# Designing a nanobody against a Frankia heme-binding protein

The target is a heme-binding protein from Frankia: MTVSLEDARRIIAAGERYAIHLGQPVNLAVVDHAGILVAHVRMDNARLGTVDISVDRACAARASALPSRLVNHTGGELGGGEPGDDGWFRPSSAAGSGLTGAVPLWRNGLIVGAVGVSGGPTPHDEAIARAAAAAY

The starting binder is a nanobody, numbered sequentially along its chain: QVQLQESGGGLVQAGGSLRLSCAASGSITSIIIVGWYRQAPGKQRELLASIFGDGFTLYADSVKDRFTISRDNAKNTVYLQINSLKPEDTAVYYCNSAEVLRTGDFDDYWGQGTQVTVSS

Predicted structure:
């Protein structure tokens, strides 16, 4: 199971809307379960040096989640997995332990991709990635 | 349908503190972001702080040293602690919840607001 282009477009659109809400132009990237780019958006006025960073962050978030789900990796668990029901907040398909500006995407306990964001201060990039991942 | 009720506002002297509460009811399991905003007379509504479902918090630079957002999931309530209050903090404070649907739609809900008045 992997993130589709249709999913990636919804994820990116939600991230863009929240980035506009924050007044922070960014780059957003979605990669699939194999770390291959599915979609990328550069918002107008996003810093030019952050295109590759958004893709690299998505790949890193996907890579850091893999050891928690695969028996043939030697790395330790990195805090991946689906969050539990958090009372009044919607259960998220994204793990709560995203890397800087990136969030892995989960379906049925399996990694299906990741979203990466770059262009603003770290807290803004992380908030935008979380808002984007919620559309999945 | 999410319903939000703010409380905890009132009159306070400069340098004082208040804890504002945002209690949520209705179909609240769809909420992923809760934010606190304020609007002073004649000014635009401004975002002060947000808290996400995983506990991540975001603050506006103007308040990050004085305000703290937190939540109590057992009470379905989000709080804003507002310290070292100044007369320019006088405003109506609003709670907003955001829902991002799996369809990609982005909807939000607003409370009625609670007045904070800071006297010199």
């Amino acid at each position: 199971m992997t993130v589709s282009l249709e999913d990636a477009r919804r994820i990116i659109a939600a991230g863009e809307r929240y980035a506009i809400h924050l007044g922070q132009p960014v780059n957003l990237a979605v990669v699939d379960h194999a770390g291959i780019l599915v979609a990328h958006v550069r918002m107008d006025n996003a810093r030019l040096g952050t295109v590759d960073i958004s893709v690299d962050r998505a790949c890193a978030a996907r890579a850091s989640a893999l050891p928690s789900r695969l028996v043939n990796h030697t790395g330790g668990e990195l805090g991946g997995g689906e969050p539990g029901d958090d009372g009044w907040f919607r259960p998220s398909s994204a793990a709560g332990s995203g890397l800087t500006g990136a969030v892995p995407l989960w379906r049925n306990g399996l990694i299906v991709g990741a979203v990466g964001v770059s262009g603003g201060p770290t807290p803004h990039d992380e908030a935008i990635a979380r808002a984007a991942a919620a559309a999945y | 349908q999410v319903q939000l009720q703010e409380s905890g506002g009132g009159l306070v002297q400069a340098g004082g503190s208040l804890r504002l509460s945002c209690a949520a009811s209705g179909s609240i399991t769809s909420i992923i972001i809760v934010g606190w905003y304020r609007q002073a007379p004649g000014k635009q509504r401004e975002l002060l702080a947000s808290i996400f479902g995983d506990g991540f918090t975001l603050y506006a630079d103007s308040v990050k040293d004085r305000f703290t957002i937190s939540r109590d999931n057992a009470k379905n309530t989000v709080y804003l602690q507002i310290n070292s209050l100044k007369p320019e903090d006088t405003a109506v404070y609003y709670c907003n919840s955001a829902e991002v649907l799996r369809t990609g739609d982005f909807d939000d809900y607003w409370g009625q607001g609670t007045q904070v008045t800071v006297s010199s």

All structures and outcomes here are computed predictions, untested by experiment.

Mutant 1. What does T29L+I31V do to the starting binder, our first template? In its CDR1 loop, T29 grazes target residues G87 to R90, while I31 rests on W88 and F89 and shares a backbone hydrogen bond with R90. Prediction: the calculation strongly disfavors the pair, and the template stays. No reliable binding arrangement emerges, so contacts cannot explain the loss.

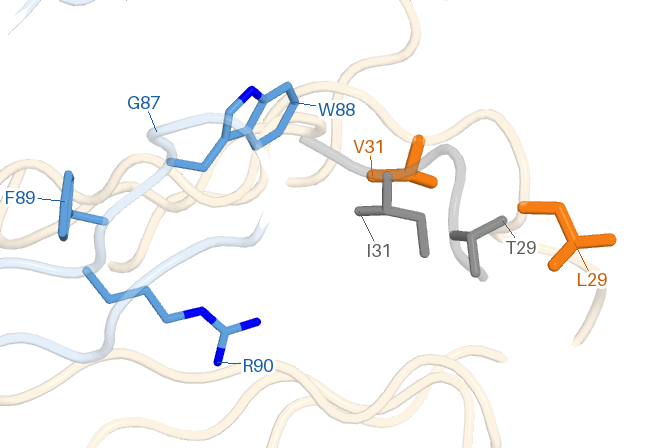
T29L+I31V near target G87 to R90, with old side chains in gray, new ones in orange and target residues in blue. In every panel, a dashed line is a polar contact in that particular model; only those that persist from model to model count as bonds in the text.

Mutant 2. How does S30Y+V100L fare? Binder S30 only brushes the target's R90, while V100 in CDR3 makes a backbone hydrogen bond to it and lies against target A134 and A135. Prediction: the modelled interaction gets much weaker. Both side chains grow, so crowding is possible, but the binder's placement is too uncertain to tell.

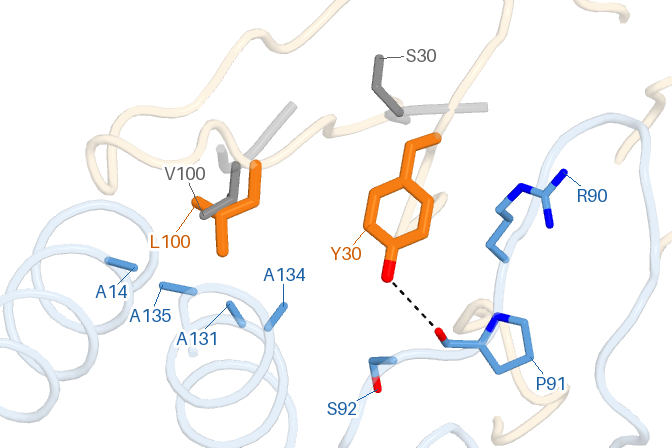
S30Y+V100L, with target residues including R90, A134 and A135.

Mutant 3. What happens with V34M+F106L? V34 in CDR1 touches target W88 and F89, and F106 in CDR3 leans on target R17. Prediction: the pair is expected to stabilize the complex and becomes the template. M34 has no lasting contact, but L106 reaches both R17 and Y18. Binder V100 also picks up target A131, and binder G104 gains a backbone hydrogen bond with target A14. Leucine may fit this helix better than a rigid ring, although the two swaps' effects cannot be separated.

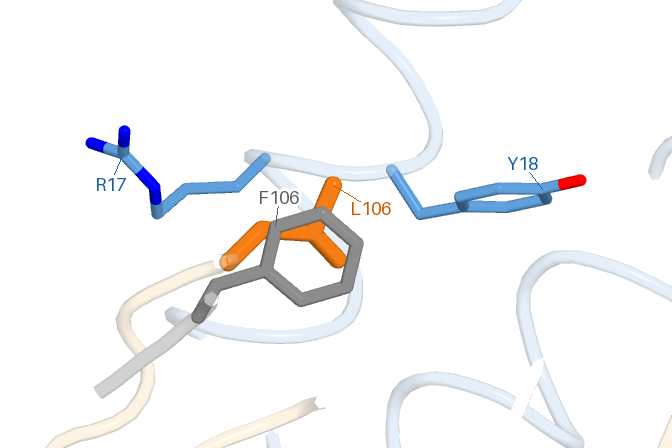
F106L beside target R17 and Y18.

Mutant 4. What does A98L change? This CDR3 alanine has no consistent contact with the target. Prediction: the modelled interaction gets stronger, and L98 joins the template. The leucine meets target Y18; elsewhere, binder M34 gains target W88 and binder V100 loses target A131. The longer nonpolar side chain probably spans a gap to the tyrosine ring that alanine leaves open.

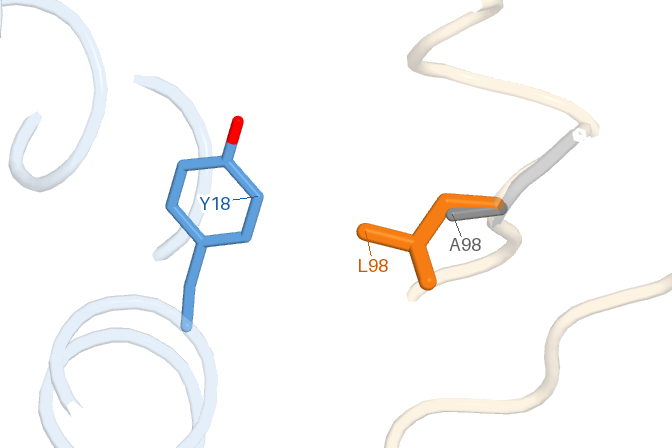
A98L beside target Y18, with the old binder laid onto the new pose.

Mutant 5. What about R102K+L106F, both in CDR3? R102 makes a backbone hydrogen bond to target R10 but sits near the like charges of target R10 and R107. L106 covers target R17 and Y18. Prediction: the calculation disfavors this mutant. K102 has no stable partner, F106 trades Y18 for target A14, and binder G104 loses its backbone bond to R17. These losses may outweigh any relief from charge repulsion.

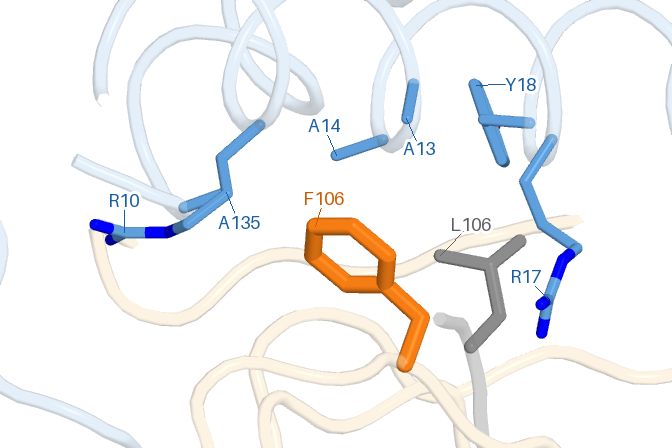
L106F, with target residues including A14, R17 and Y18.

Mutant 6. How does the complex respond to I28W+G104W? I28 in CDR1 contacts target W88, and the backbone of G104 in CDR3 bonds to target R17. Prediction: the pair is expected to be harmful. W28 touches target G87 and hydrogen-bonds to its backbone, while W104 settles against target R10. Despite other new contacts, the bond to R17 disappears and binder L98 leaves target Y18, suggesting that the added bulk disturbs how CDR3 sits.

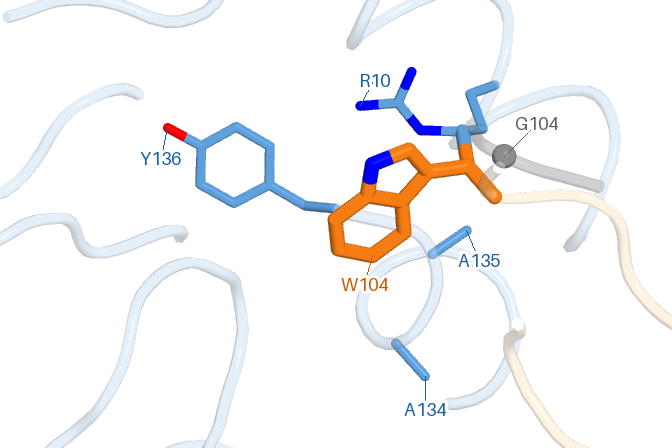
G104W near target R10 and A134 to Y136, with the old binder laid onto the new pose.

Mutant 7. What follows from the polar swaps M34N+L58D? In the template, M34 lies against target W88 and F89, and L58 in CDR2 against target L22, P123 and H124. Prediction: the modelled interaction gets weaker. The binder docks differently, with N34 disengaged and D58 hydrogen-bonded to target Y18. One new bond probably cannot repay the lost nonpolar packing, though either swap could be responsible.

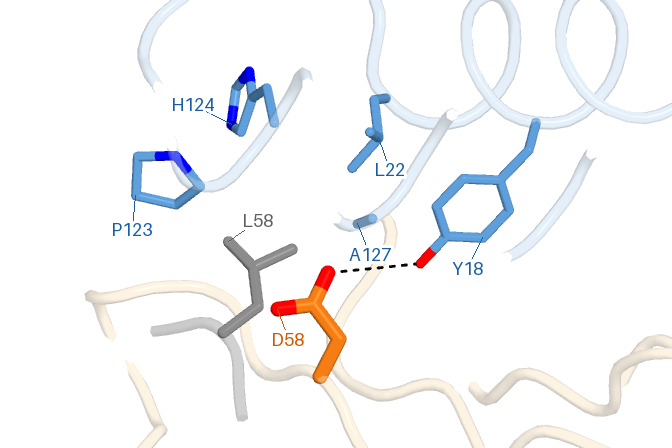
L58D among target Y18, L22, P123, H124 and A127.

Mutant 8. What is the effect of I31K+G53A? Binder I31 rests on target W88, while G53 in CDR2 skims target F89 and R90. Prediction: the calculation favors the pair, which becomes the template. The binder shifts, and K31 hydrogen-bonds to the target backbone at A134 and Y136; A53 makes no regular contact. Binder I33 gains target A131, while a few contacts lapse, including binder M34's with W88. Lysine's amino group plausibly suits exposed backbone carbonyls, but A53 may contribute indirectly.

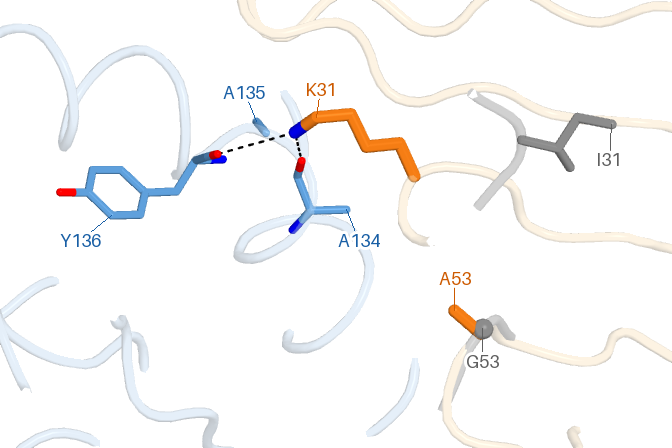
I31K+G53A, with target A134 to Y136 and the old binder laid onto the new pose.

Mutant 9. Does S30H make a difference? S30 in CDR1 now lightly touches target A134. Prediction: the swap is expected to be harmless but no real help, so the template keeps serine. Histidine makes the same glancing contact, which suggests a position at the rim of the interface.

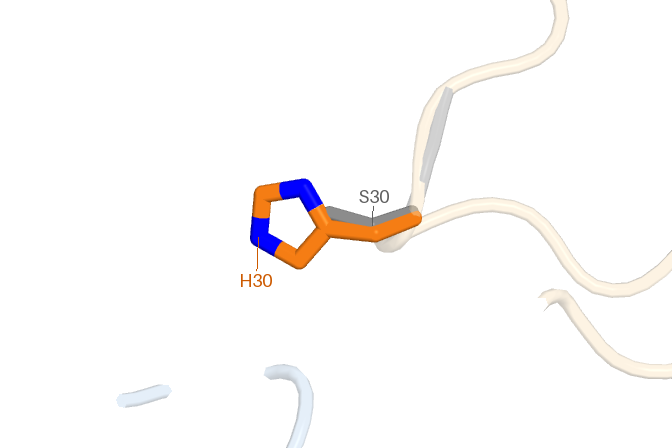
S30H, with no target residue close enough to draw.

Mutant 10. How does K31R+S50L compare with the template? K31 bonds to the target backbone at A134 and Y136, and S50 in CDR2 grazes target Y18. Prediction: the pair is expected to destabilize the complex. R31 keeps only the A134 bond, and L50 merely brushes target Y18, L22 and A127. Despite gains in CDR3, binder Y37, F52 and D54 lose packing against target H21, Y18 and R130, respectively. The larger residue at 50 may be nudging its neighbors out of place.

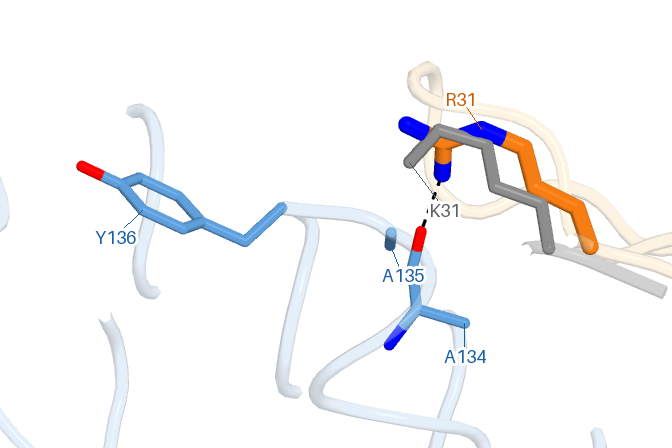
K31R beside target A134, A135 and Y136.

Mutant 11. What if the pair is K31R+G55E? K31 holds the target backbone at A134 and Y136, while G55 in CDR2 has no steady partner. Prediction: the modelled interaction is about unchanged, and the template stays. R31 again bonds only to A134, and E55 does not engage the target. Arginine thus appears tolerable, which points toward S50L as the likelier problem in mutant 10.

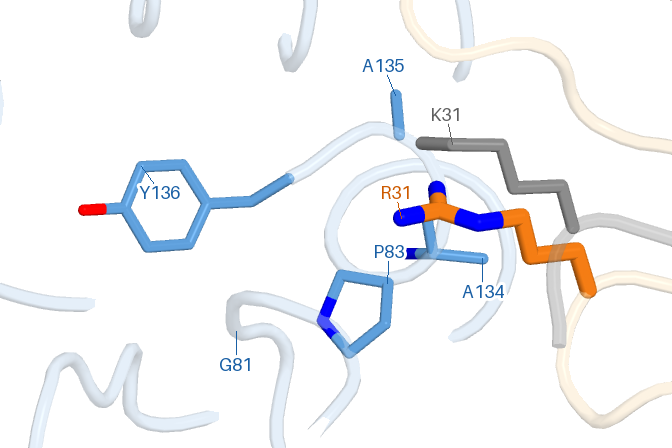
K31R, with target G81, P83 and A134 to Y136.

Mutant 12. What does K31V do on its own? It replaces the lysine bonded to target A134 and Y136 with a short, branched side chain. Prediction: the swap is disfavored by the calculation. V31 finds no lasting contact, and binder I33 and D54 lose packing as other residues gain some. Valine's side chain cannot donate a hydrogen bond, so this single swap supports the idea that position 31 benefits from a long donor.

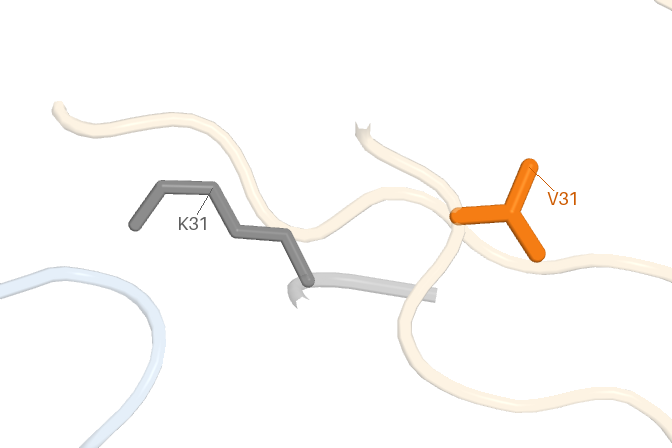
K31V, with the old binder laid onto the new pose and no target residue near enough to draw.

Mutant 13. How do the aromatic swaps K31F+L106F fare? K31 bonds to target A134 and Y136, and L106 sits against target R17 and Y18. Prediction: the modelled interaction gets weaker. F31 touches A134 without hydrogen bonding, while F106 keeps both partners and adds target A14. The missing bonds are a likely cause, although F106 also appears in the disfavored mutant 5 and may share the blame.

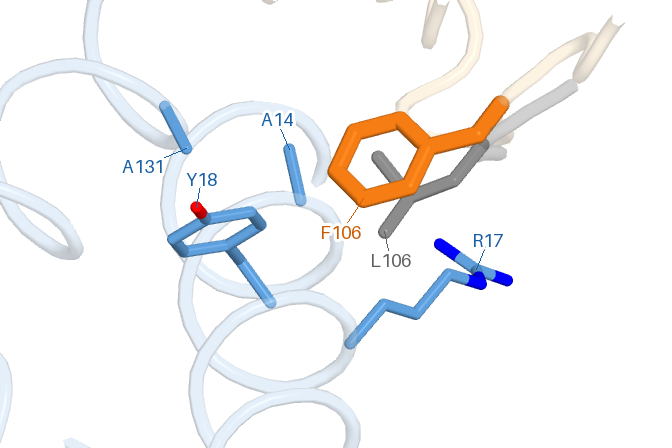
L106F among target A14, R17, Y18 and A131.

Mutant 14. What comes of F56T? The ring of F56 in CDR2 spreads across target P123, E126, A127 and R130. Prediction: this swap is expected to destabilize the complex greatly. T56 touches and hydrogen-bonds to R130 but gives up the rest. Broad coverage of this helix seems to matter far more than an added polar bond.

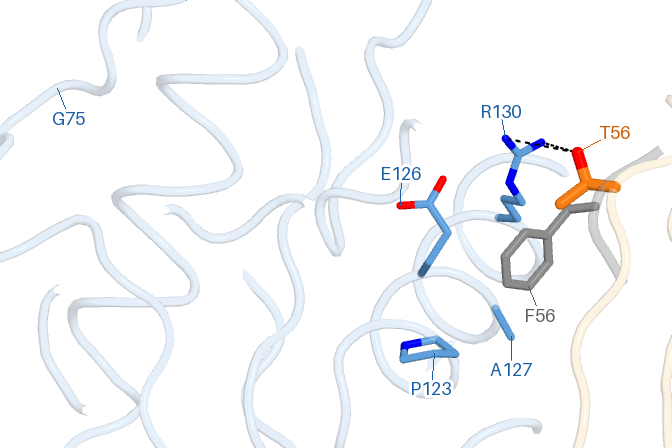
F56T, with target residues including P123, E126, A127 and R130.

Mutant 15. Where does D54N+F56V lead? D54 in CDR2 lies against target R130 and forms a salt bridge with it, while F56 covers the same helix. Prediction: the pair is expected to be very harmful. No trustworthy bound arrangement is found, so there are no new contacts to read. Removing the charge and the ring plausibly undermines CDR2's hold, but their shares are unknown.

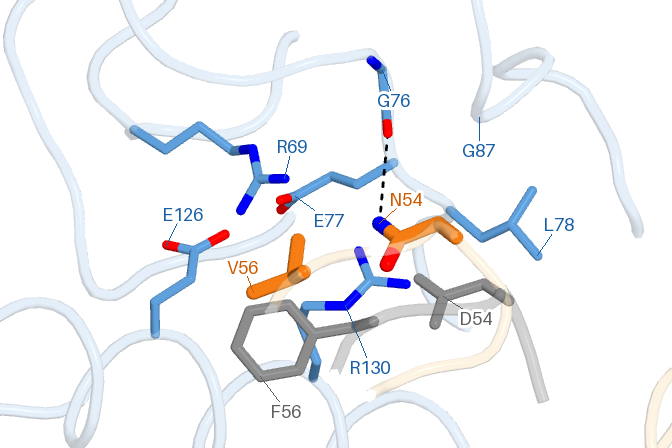
D54N+F56V, with target residues including E77, E126 and R130.

The best design overall is mutant 8, which carries I31K+V34M+G53A+A98L+F106L. The calculation strongly favors it over the start and models its interface with confidence.

Its sequence is: QVQLQESGGGLVQAGGSLRLSCAASGSITSKIIMGWYRQAPGKQRELLASIFADGFTLYADSVKDRFTISRDNAKNTVYLQINSLKPEDTAVYYCNSLEVLRTGDLDDYWGQGTQVTVSS

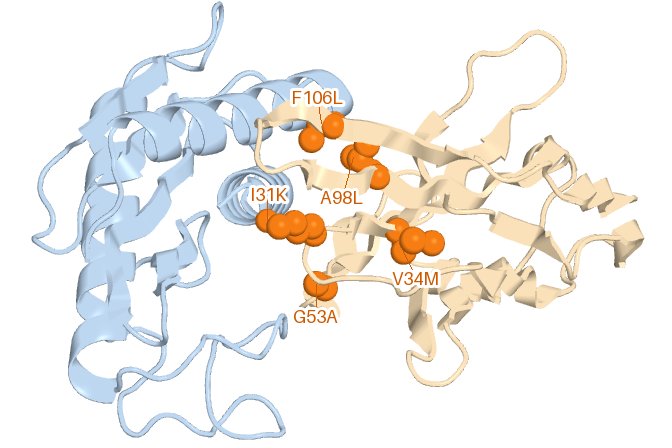
The final complex, with the target in pale blue, the binder in pale orange and side chains that differ from the start as orange spheres.

So what does this target want from a binder? The predictions favor nonpolar cover on two helices, supported by well-placed polar bonds. On one helix, target Y18 is surrounded by binder I33, F52, L98 and L106. Leucine is favored over alanine at 98 and, less certainly, over phenylalanine at 106. Nearby, binder Y37 hydrogen-bonds to target H21, while target R17 takes a backbone bond from binder G104 and a salt bridge from D105.

On the other helix, the predictions favor a broad aromatic side chain at binder position 56. The best design also keeps an acidic D54 opposite target R130, a nonpolar L58 against target L22 and P123, and V100 against target A134 and A135. At binder position 31, a long donor such as lysine, or probably arginine, reaches the backbone at the target's C terminus.

The predictions argue against shrinking F56 or making position 31 nonpolar in the final arrangement. With less certainty, because the swaps come in pairs, they also discourage tryptophans at binder positions 28 and 104, leucine at 50, and polar replacements at 34 and 58.